Researcher: The target is a YCII-related domain-containing protein from Actinomycetota, possibly just one domain of it: MYAVILDYIRPLDEIDAALADHVTWLDAQYAAGTFLASGRREPRVGGMIIAADVSRDVLDAALAGDPFAVRSLATHTVYEFHPSKWADGVDERLRERMS

The starting antibody Fv, numbered sequentially along each chain, is: VH: EVQLVQSGAEVKKPGASVKVSCKASGYFFDDDFIYWVRQAPGQGLEWIGEIYIYSGFTNFNEKFKSRATLTVDTSTSTAYLELSSLRSEDTAVYYCARMNMRTYWGQGTLVTVSS VL: DIQMTQSPSSLSASVGDRVTITCKASQNINVFLAWFQQKPGKAPKGLIRSASTLESGVPSRFSGSGSGTDFTLTISSLQPEDFATYYCQQQFNTPWTFGQGTKVEIK

Co-folded model of the target and the binder:
Amino acid sequence: MYAVILDYIRPLDEIDAALADHVTWLDAQYAAGTFLASGRREPRVGGMIIAADVSRDVLDAALAGDPFAVRSLATHTVYEFHPSKWADGVDERLRERMS
Amino acid sequence: EVQLVQSGAEVKKPGASVKVSCKASGYFFDDDFIYWVRQAPGQGLEWIGEIYIYSGFTNFNEKFKSRATLTVDTSTSTAYLELSSLRSEDTAVYYCARMNMRTYWGQGTLVTVSS
Amino acid sequence: DIQMTQSPSSLSASVGDRVTITCKASQNINVFLAWFQQKPGKAPKGLIRSASTLESGVPSRFSGSGSGTDFTLTISSLQPEDFATYYCQQQFNTPWTFGQGTKVEIK
């Protein structure tokens, strides 16, 4: 699995102007099963994406299409991790989605 | 279940303004958009604009930018479209919509502009 | 603005026919295309998102394909309830423009 940290490098009004297009890109990745969760960071300096256990090449191809990256509004930092513990009920839903 | 319920039909004279409401139910809508689309009689769909609920940021089709205002009241979960300086060609059904993972449309609000 | 051109503007078909509707973008929009169905007097209904992903509750006879500039909506076996107008919409860059629509009539 991966955690992807988005860091904004432009003012929030430029971020908000592109945000609808970014959300459409996210929707495509959820439909493909590549992303599991995402959201705004607090304070609002970026976002975070939790990606499924896909190959790094699949993840990198998906991230390359992000309007925030394409338009130089944010950067992506990728952390790969291997889940070894899950809360009861959570791991069943995540395994179901990744299968 | 998400539902978008719009205000009732309006009849307006040229030069007036109209304010259409769109109330969301069954869903908290902080980190999402409300889209506005219209359809003139016998015509296709036309995108008017969008509002990001969290920040209030708005984008408009340039055609409407000078006459349209989008707002959201988060305490009532209600979005509003106000269109000023109405003309007969503004006669249309006005829709609100959400398009995050799944699309939801309001039932539409007919606005008729006639003298 | 990105222009979306649908073809045909209208068609008539029999129940059970395979129906194909095309949508062409004036520039590359990747896969960021949605399809909507609208029946007379009703709000539009989402069918397909991201070119090929069926929305929840949409019958499997509907399918979408394409990327870049050329996209297709297919109804594999037309049913009486599929009498409607179909619209594509690009969601690549604002303003999110629609195609002019394709009216499907059942004969």

Modeller: Every structure and binding outcome here is a computational prediction, not a measurement.

Researcher: Is complex formation favoured or disfavoured by VL R49->N?

Modeller: Strongly disfavoured, in the prediction. Framework residue R49 hydrogen-bonds to the backbone of target D27, and with asparagine no reliable pose emerges. The shorter side chain may not reach that helix.

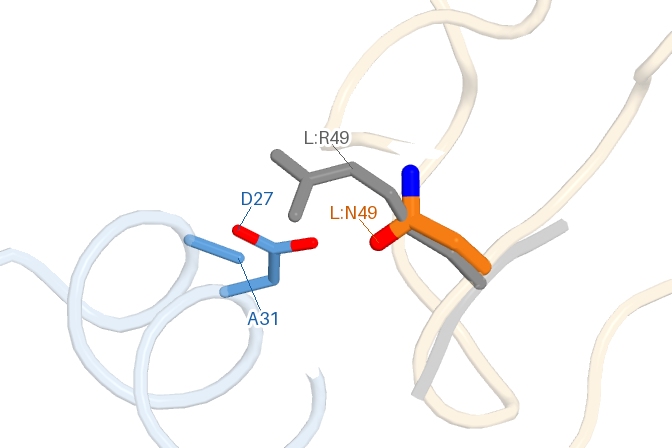
VL R49->N beside target D27 and A31, with the old side chain gray, the new one orange and target residues blue. In every panel, a dashed line is a polar contact in that particular model; the text goes by what most predictions agree on, which may be fewer bonds.

Researcher: Does VH D30->M with VH Y52->D bind more tightly than the starting design?

Modeller: No, predicted binding is much weaker, with no dependable placement. In CDR-H1, D30 forms a salt bridge with target R40; in CDR-H2, Y52 rests against target D16 and L19. Methionine removes a charge pair, while aspartate puts like charges together. Either could be responsible.

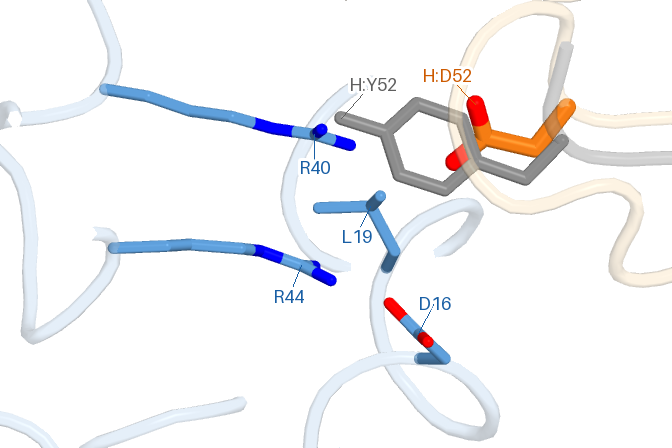
VH Y52->D with target D16, L19, R40 and R44.

Researcher: VL F92->D plus VL N93->S: good idea or bad?

Modeller: Good idea: predicted affinity rises, making this the current lead. Both CDR-L3 positions only graze target D21 and R71, before and after, but neighbouring VL Q91 gains a backbone hydrogen bond to target T24. Perhaps the loop settles better, though neither swap can be credited alone.

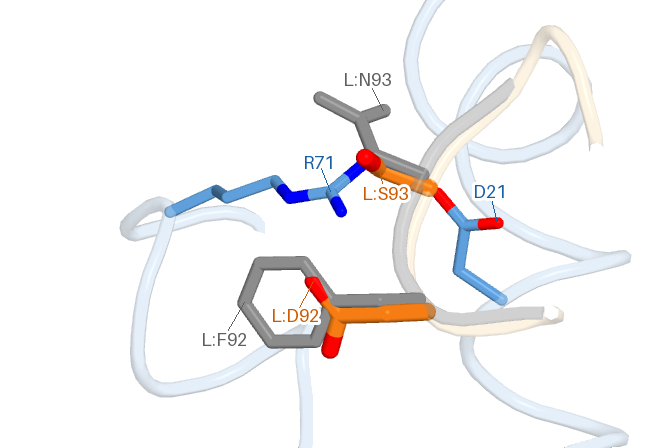
VL F92->D and N93->S near target D21 and R71.

Researcher: Would VH Y54->T strengthen the grip?

Modeller: No, it weakens the modelled grip sharply, leaving the pose uncertain. Y54 in CDR-H2 lies against target R40 and R44. Aromatic rings suit arginine's flat, charged end, and little threonine probably cannot supply that surface.

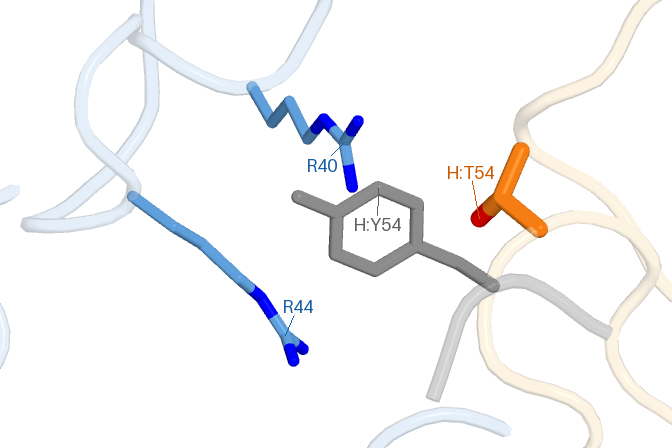
VH Y54->T beside target R40 and R44.

Researcher: Predict the consequence of VH F57->Y with VH N100->A.

Modeller: Probably weaker engagement. Tyrosine keeps phenylalanine's CDR-H2 contacts with target D16 and A17. In CDR-H3, N100 leans on target V23, whereas alanine only brushes D27. Hydrogen bonds also vanish from the VH M101 backbone to target D27 and from VL W96 to target D21. Those losses may explain it, but the swaps' effects are entangled.

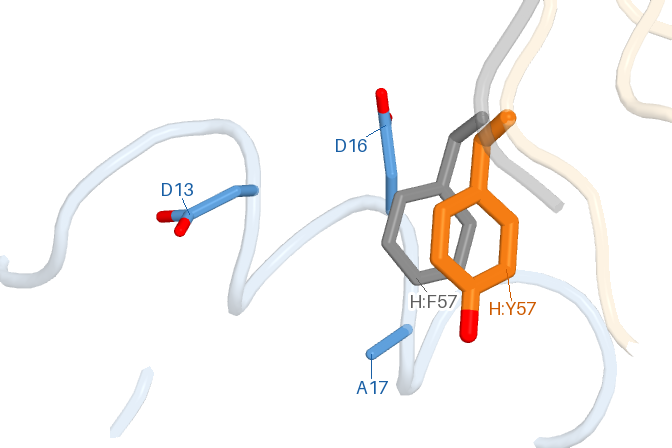
VH F57->Y with target D13, D16 and A17.

Researcher: Do VH Y54->V, VH F57->S and VL S93->N together favour the complex?

Modeller: They are predicted to disfavour it heavily, and no convincing pose remains. Rings disappear from beside target R40 and R44 and from beside D16 and A17, while peripheral VL 93 reverts. Shrinking Y54 already hurts on its own, so it is a plausible contributor.

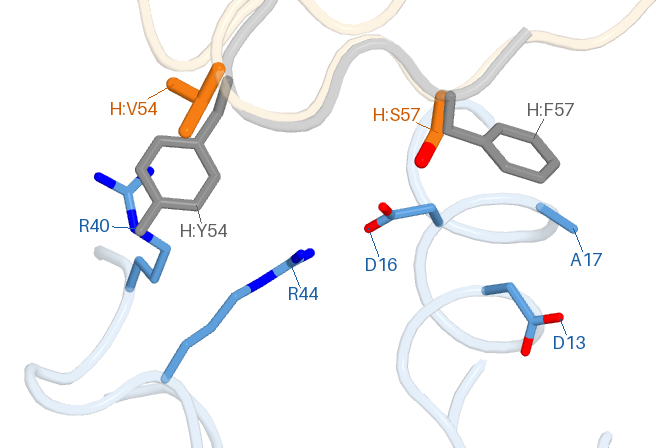
VH Y54->V and F57->S, laid onto the earlier design's pose, with target D13, D16, A17, R40 and R44.

Researcher: Does VH F57->Q bind more tightly than the current lead?

Modeller: No, computed binding is far weaker, and the complex cannot be modelled confidently. Flexible glutamine may lack the flat face that phenylalanine presents to target D16 and A17.

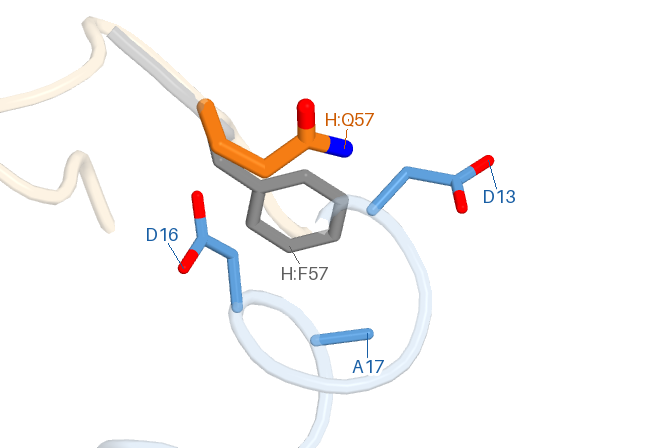
VH F57->Q near target D13, D16 and A17.

Researcher: And VH F57->H, good or bad for binding?

Modeller: Good: expected affinity rises, and this becomes the current lead. Histidine keeps the contacts with target D16 and A17 and adds D13. New hydrogen bonds join VH N59 to the target A17 backbone, and the VL D92 backbone to target R71. A compact polar ring seems to suit this acidic stretch.

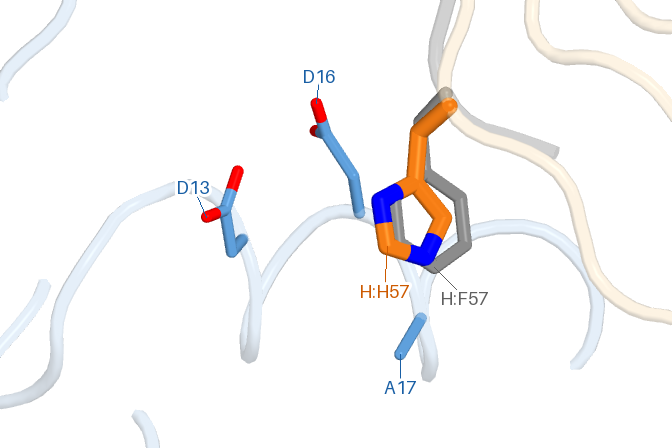
VH F57->H beside target D13, D16 and A17.

Researcher: Would VL R49->Y tighten the hold?

Modeller: No, predicted binding stays roughly where it is, so the lead keeps arginine. Tyrosine trades the hydrogen bond to target D27 for packing against D27 and A31, and VH M101 loses its backbone bond to D27. Given the asparagine result, reach may matter more here than charge.

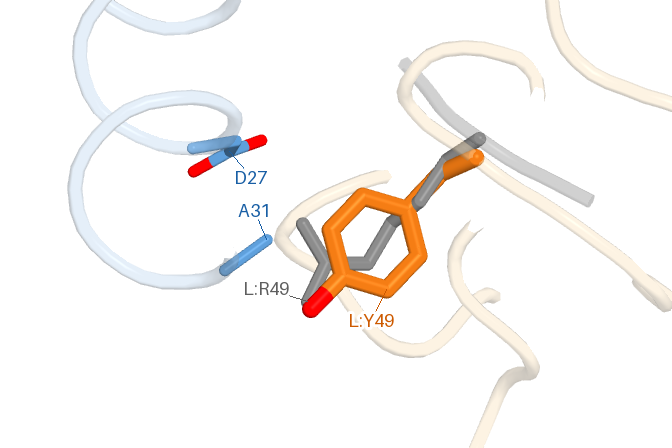
VL R49->Y with target D27 and A31.

Researcher: What do you predict for VH E50->R, VH S55->D and VL S93->G together?

Modeller: Probably much weaker engagement, with no trustworthy pose. In CDR-H2, E50 skims target A20 and S55 hydrogen-bonds to target D16; VL S93 is marginal. Arginine might crowd the helix, aspartate might repel D16, and glycine might loosen CDR-L3. This step cannot separate them.

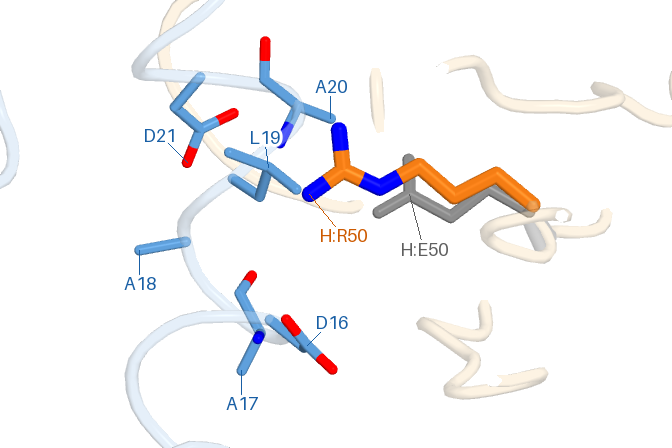
VH E50->R, laid onto the earlier design's pose, with target D16 through D21.

Researcher: Is the complex favoured or disfavoured by VL F32->Y?

Modeller: Disfavoured, as modelled. Either ring sits against target T24 and W25 from CDR-L1, but with tyrosine, VL Q91 loses its packing against T24 and VL D92 its backbone bond to R71. The added hydroxyl may nudge CDR-L3 out of place.

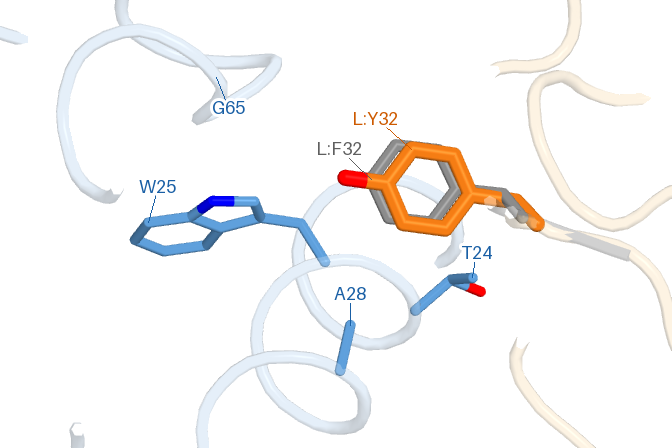
VL F32->Y with target T24, W25, A28 and G65.

Researcher: Does the VL S50->M variant bind more tightly?

Modeller: No, it is predicted to bind far more weakly, without a credible pose. S50 in CDR-L2 nestles against target A28, where there is probably too little room for methionine.

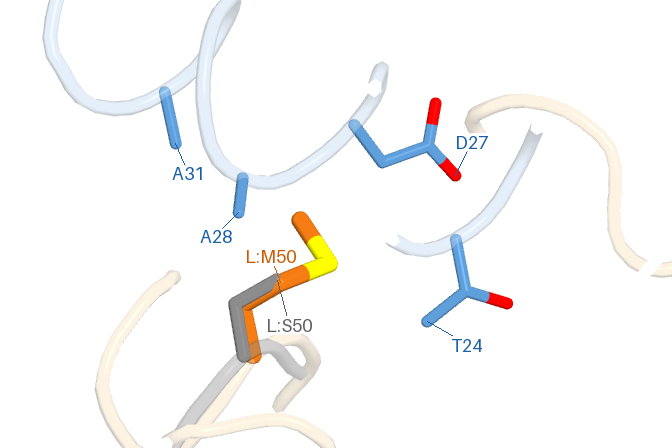
VL S50->M near target T24, D27, A28 and A31.

Researcher: Is VL F32->L a good idea or a bad one?

Modeller: Bad: expected binding drops steeply, and the placement becomes unreliable. Branched leucine may fit target T24 and W25 less well than a flat ring, so hydrophobicity alone seems insufficient.

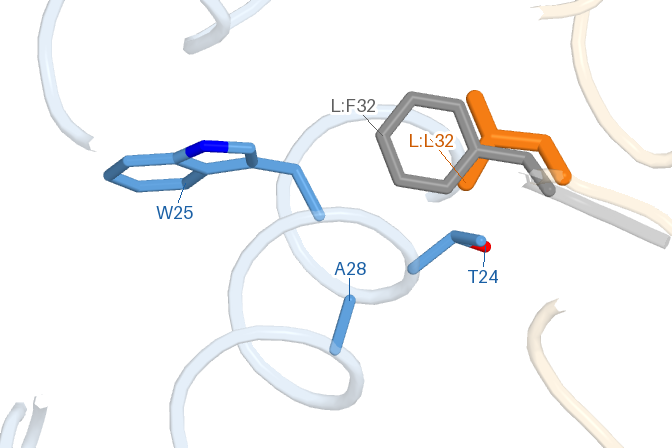
VL F32->L, laid onto the earlier design's pose, with target T24, W25 and A28.

Researcher: Would VH Y52->R with VL D92->T strengthen binding?

Modeller: No, the predicted grip is much weaker, and no pose stands out. Arginine removes the ring from target D16 and L19 and brings positive charge near R40. VL D92 bonds to target R71 through its backbone, which branched threonine might distort. Neither swap is isolated.

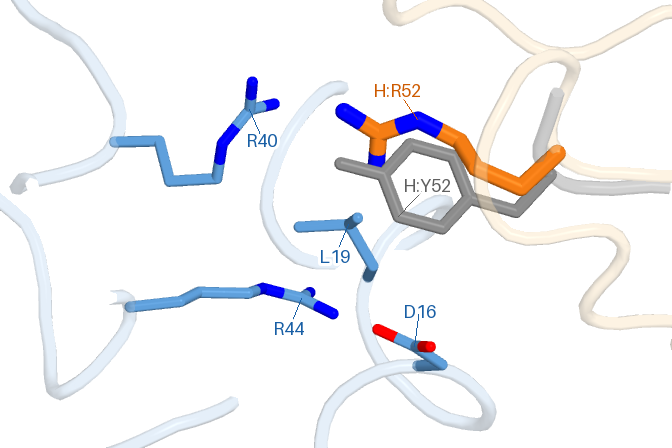
VH Y52->R, laid onto the earlier design's pose, with target D16, L19, R40 and R44.

Researcher: Predict what VL F32->Q, D92->F and T94->S do together.

Modeller: Probably stronger engagement, and all three join the current lead. Q32 preserves the packing against target T24 and W25, adding hydrogen bonds to T24 and the D21 backbone, which leucine's side chain could not make. Restored F92 keeps the backbone bond to target R71, so that bond needs no aspartate. Where T94 just grazes target A17 and D21, S94 bonds to D21 through its backbone. VL W96 gains contact with T24, although VH D30 loses its salt bridge to R40. The richer polar network plausibly outweighs that loss, but credit belongs to the set.

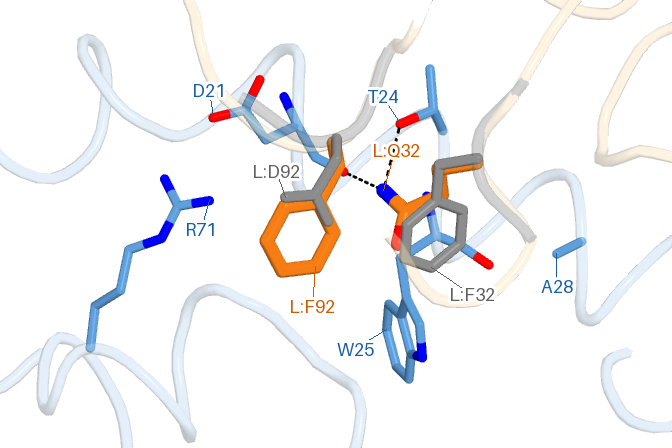
VL F32->Q and D92->F with target D21, T24, W25, A28 and R71.

Researcher: Do VH E50->D and VL R49->G favour or disfavour the complex?

Modeller: They strongly disfavour it in the prediction. In the lead, E50 only brushes target A17 and A20, and R49 brushes D27; neither replacement keeps a stable contact. The pose shifts, VH H57 loses its packing and hydrogen bond with target D13, and VH N59 its bond to A17. Such light contacts hardly explain this, so one or both residues may support the surrounding loops.

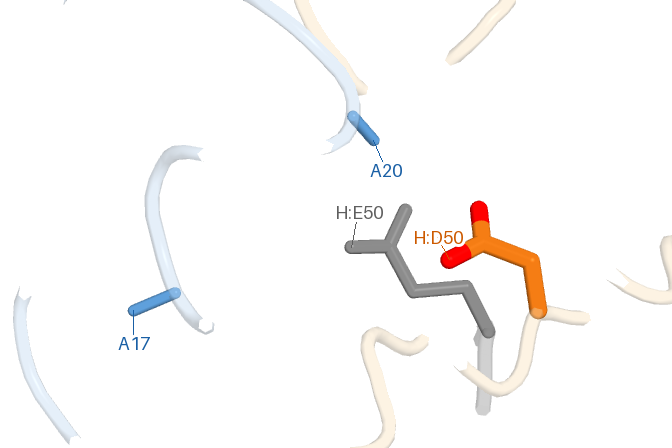
VH E50->D beside target A17 and A20.

Researcher: Which design comes out best overall?

Modeller: The one carrying VH F57->H and VL F32->Q, N93->S and T94->S, with VL 92 back to phenylalanine. It is predicted to bind far better than the start, with moderate confidence in the interface: VH: EVQLVQSGAEVKKPGASVKVSCKASGYFFDDDFIYWVRQAPGQGLEWIGEIYIYSGHTNFNEKFKSRATLTVDTSTSTAYLELSSLRSEDTAVYYCARMNMRTYWGQGTLVTVSS VL: DIQMTQSPSSLSASVGDRVTITCKASQNINVQLAWFQQKPGKAPKGLIRSASTLESGVPSRFSGSGSGTDFTLTISSLQPEDFATYYCQQQFSSPWTFGQGTKVEIK

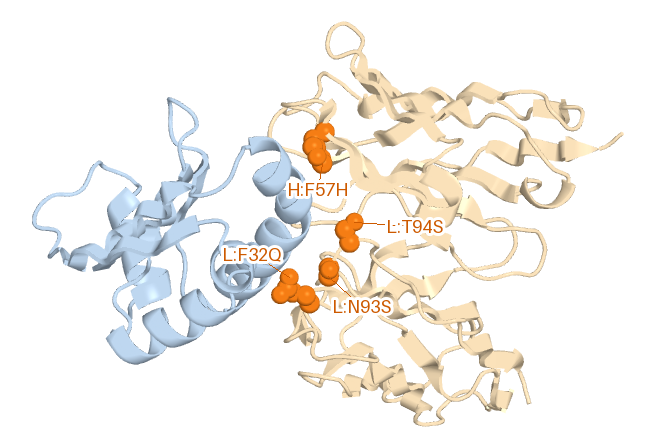
The final complex, with the target pale blue, the binder pale orange and side chains that differ from the start as orange spheres.

Researcher: So what does this target want from a binder?

Modeller: The predictions favour covering the helical surface from target D13 to A31, with support at strand residue R40.

On VH, they favour a compact polar ring at 57 against target D13, D16 and A17, with S55 and N59 supplying hydrogen bonds. Aromatic F33 and Y52 cover target L19, Y54 and acidic D31 meet R40, and M101 lies against D27 and Y30.

On VL, they favour hydrogen bonds to target D21 and T24 from Q32, W96 and the CDR-L3 backbone, which also reaches R71. Position 50 seems to need a small side chain against target A28, and position 49 a large one, arginine or tyrosine.

They argue against shrinking VH Y54 or VL R49, glutamine at VH 57, methionine at VL 50, and leucine or tyrosine at VL 32. Changes to VH E50, Y52, S55 and N100 also look risky, though that evidence comes only from combined swaps.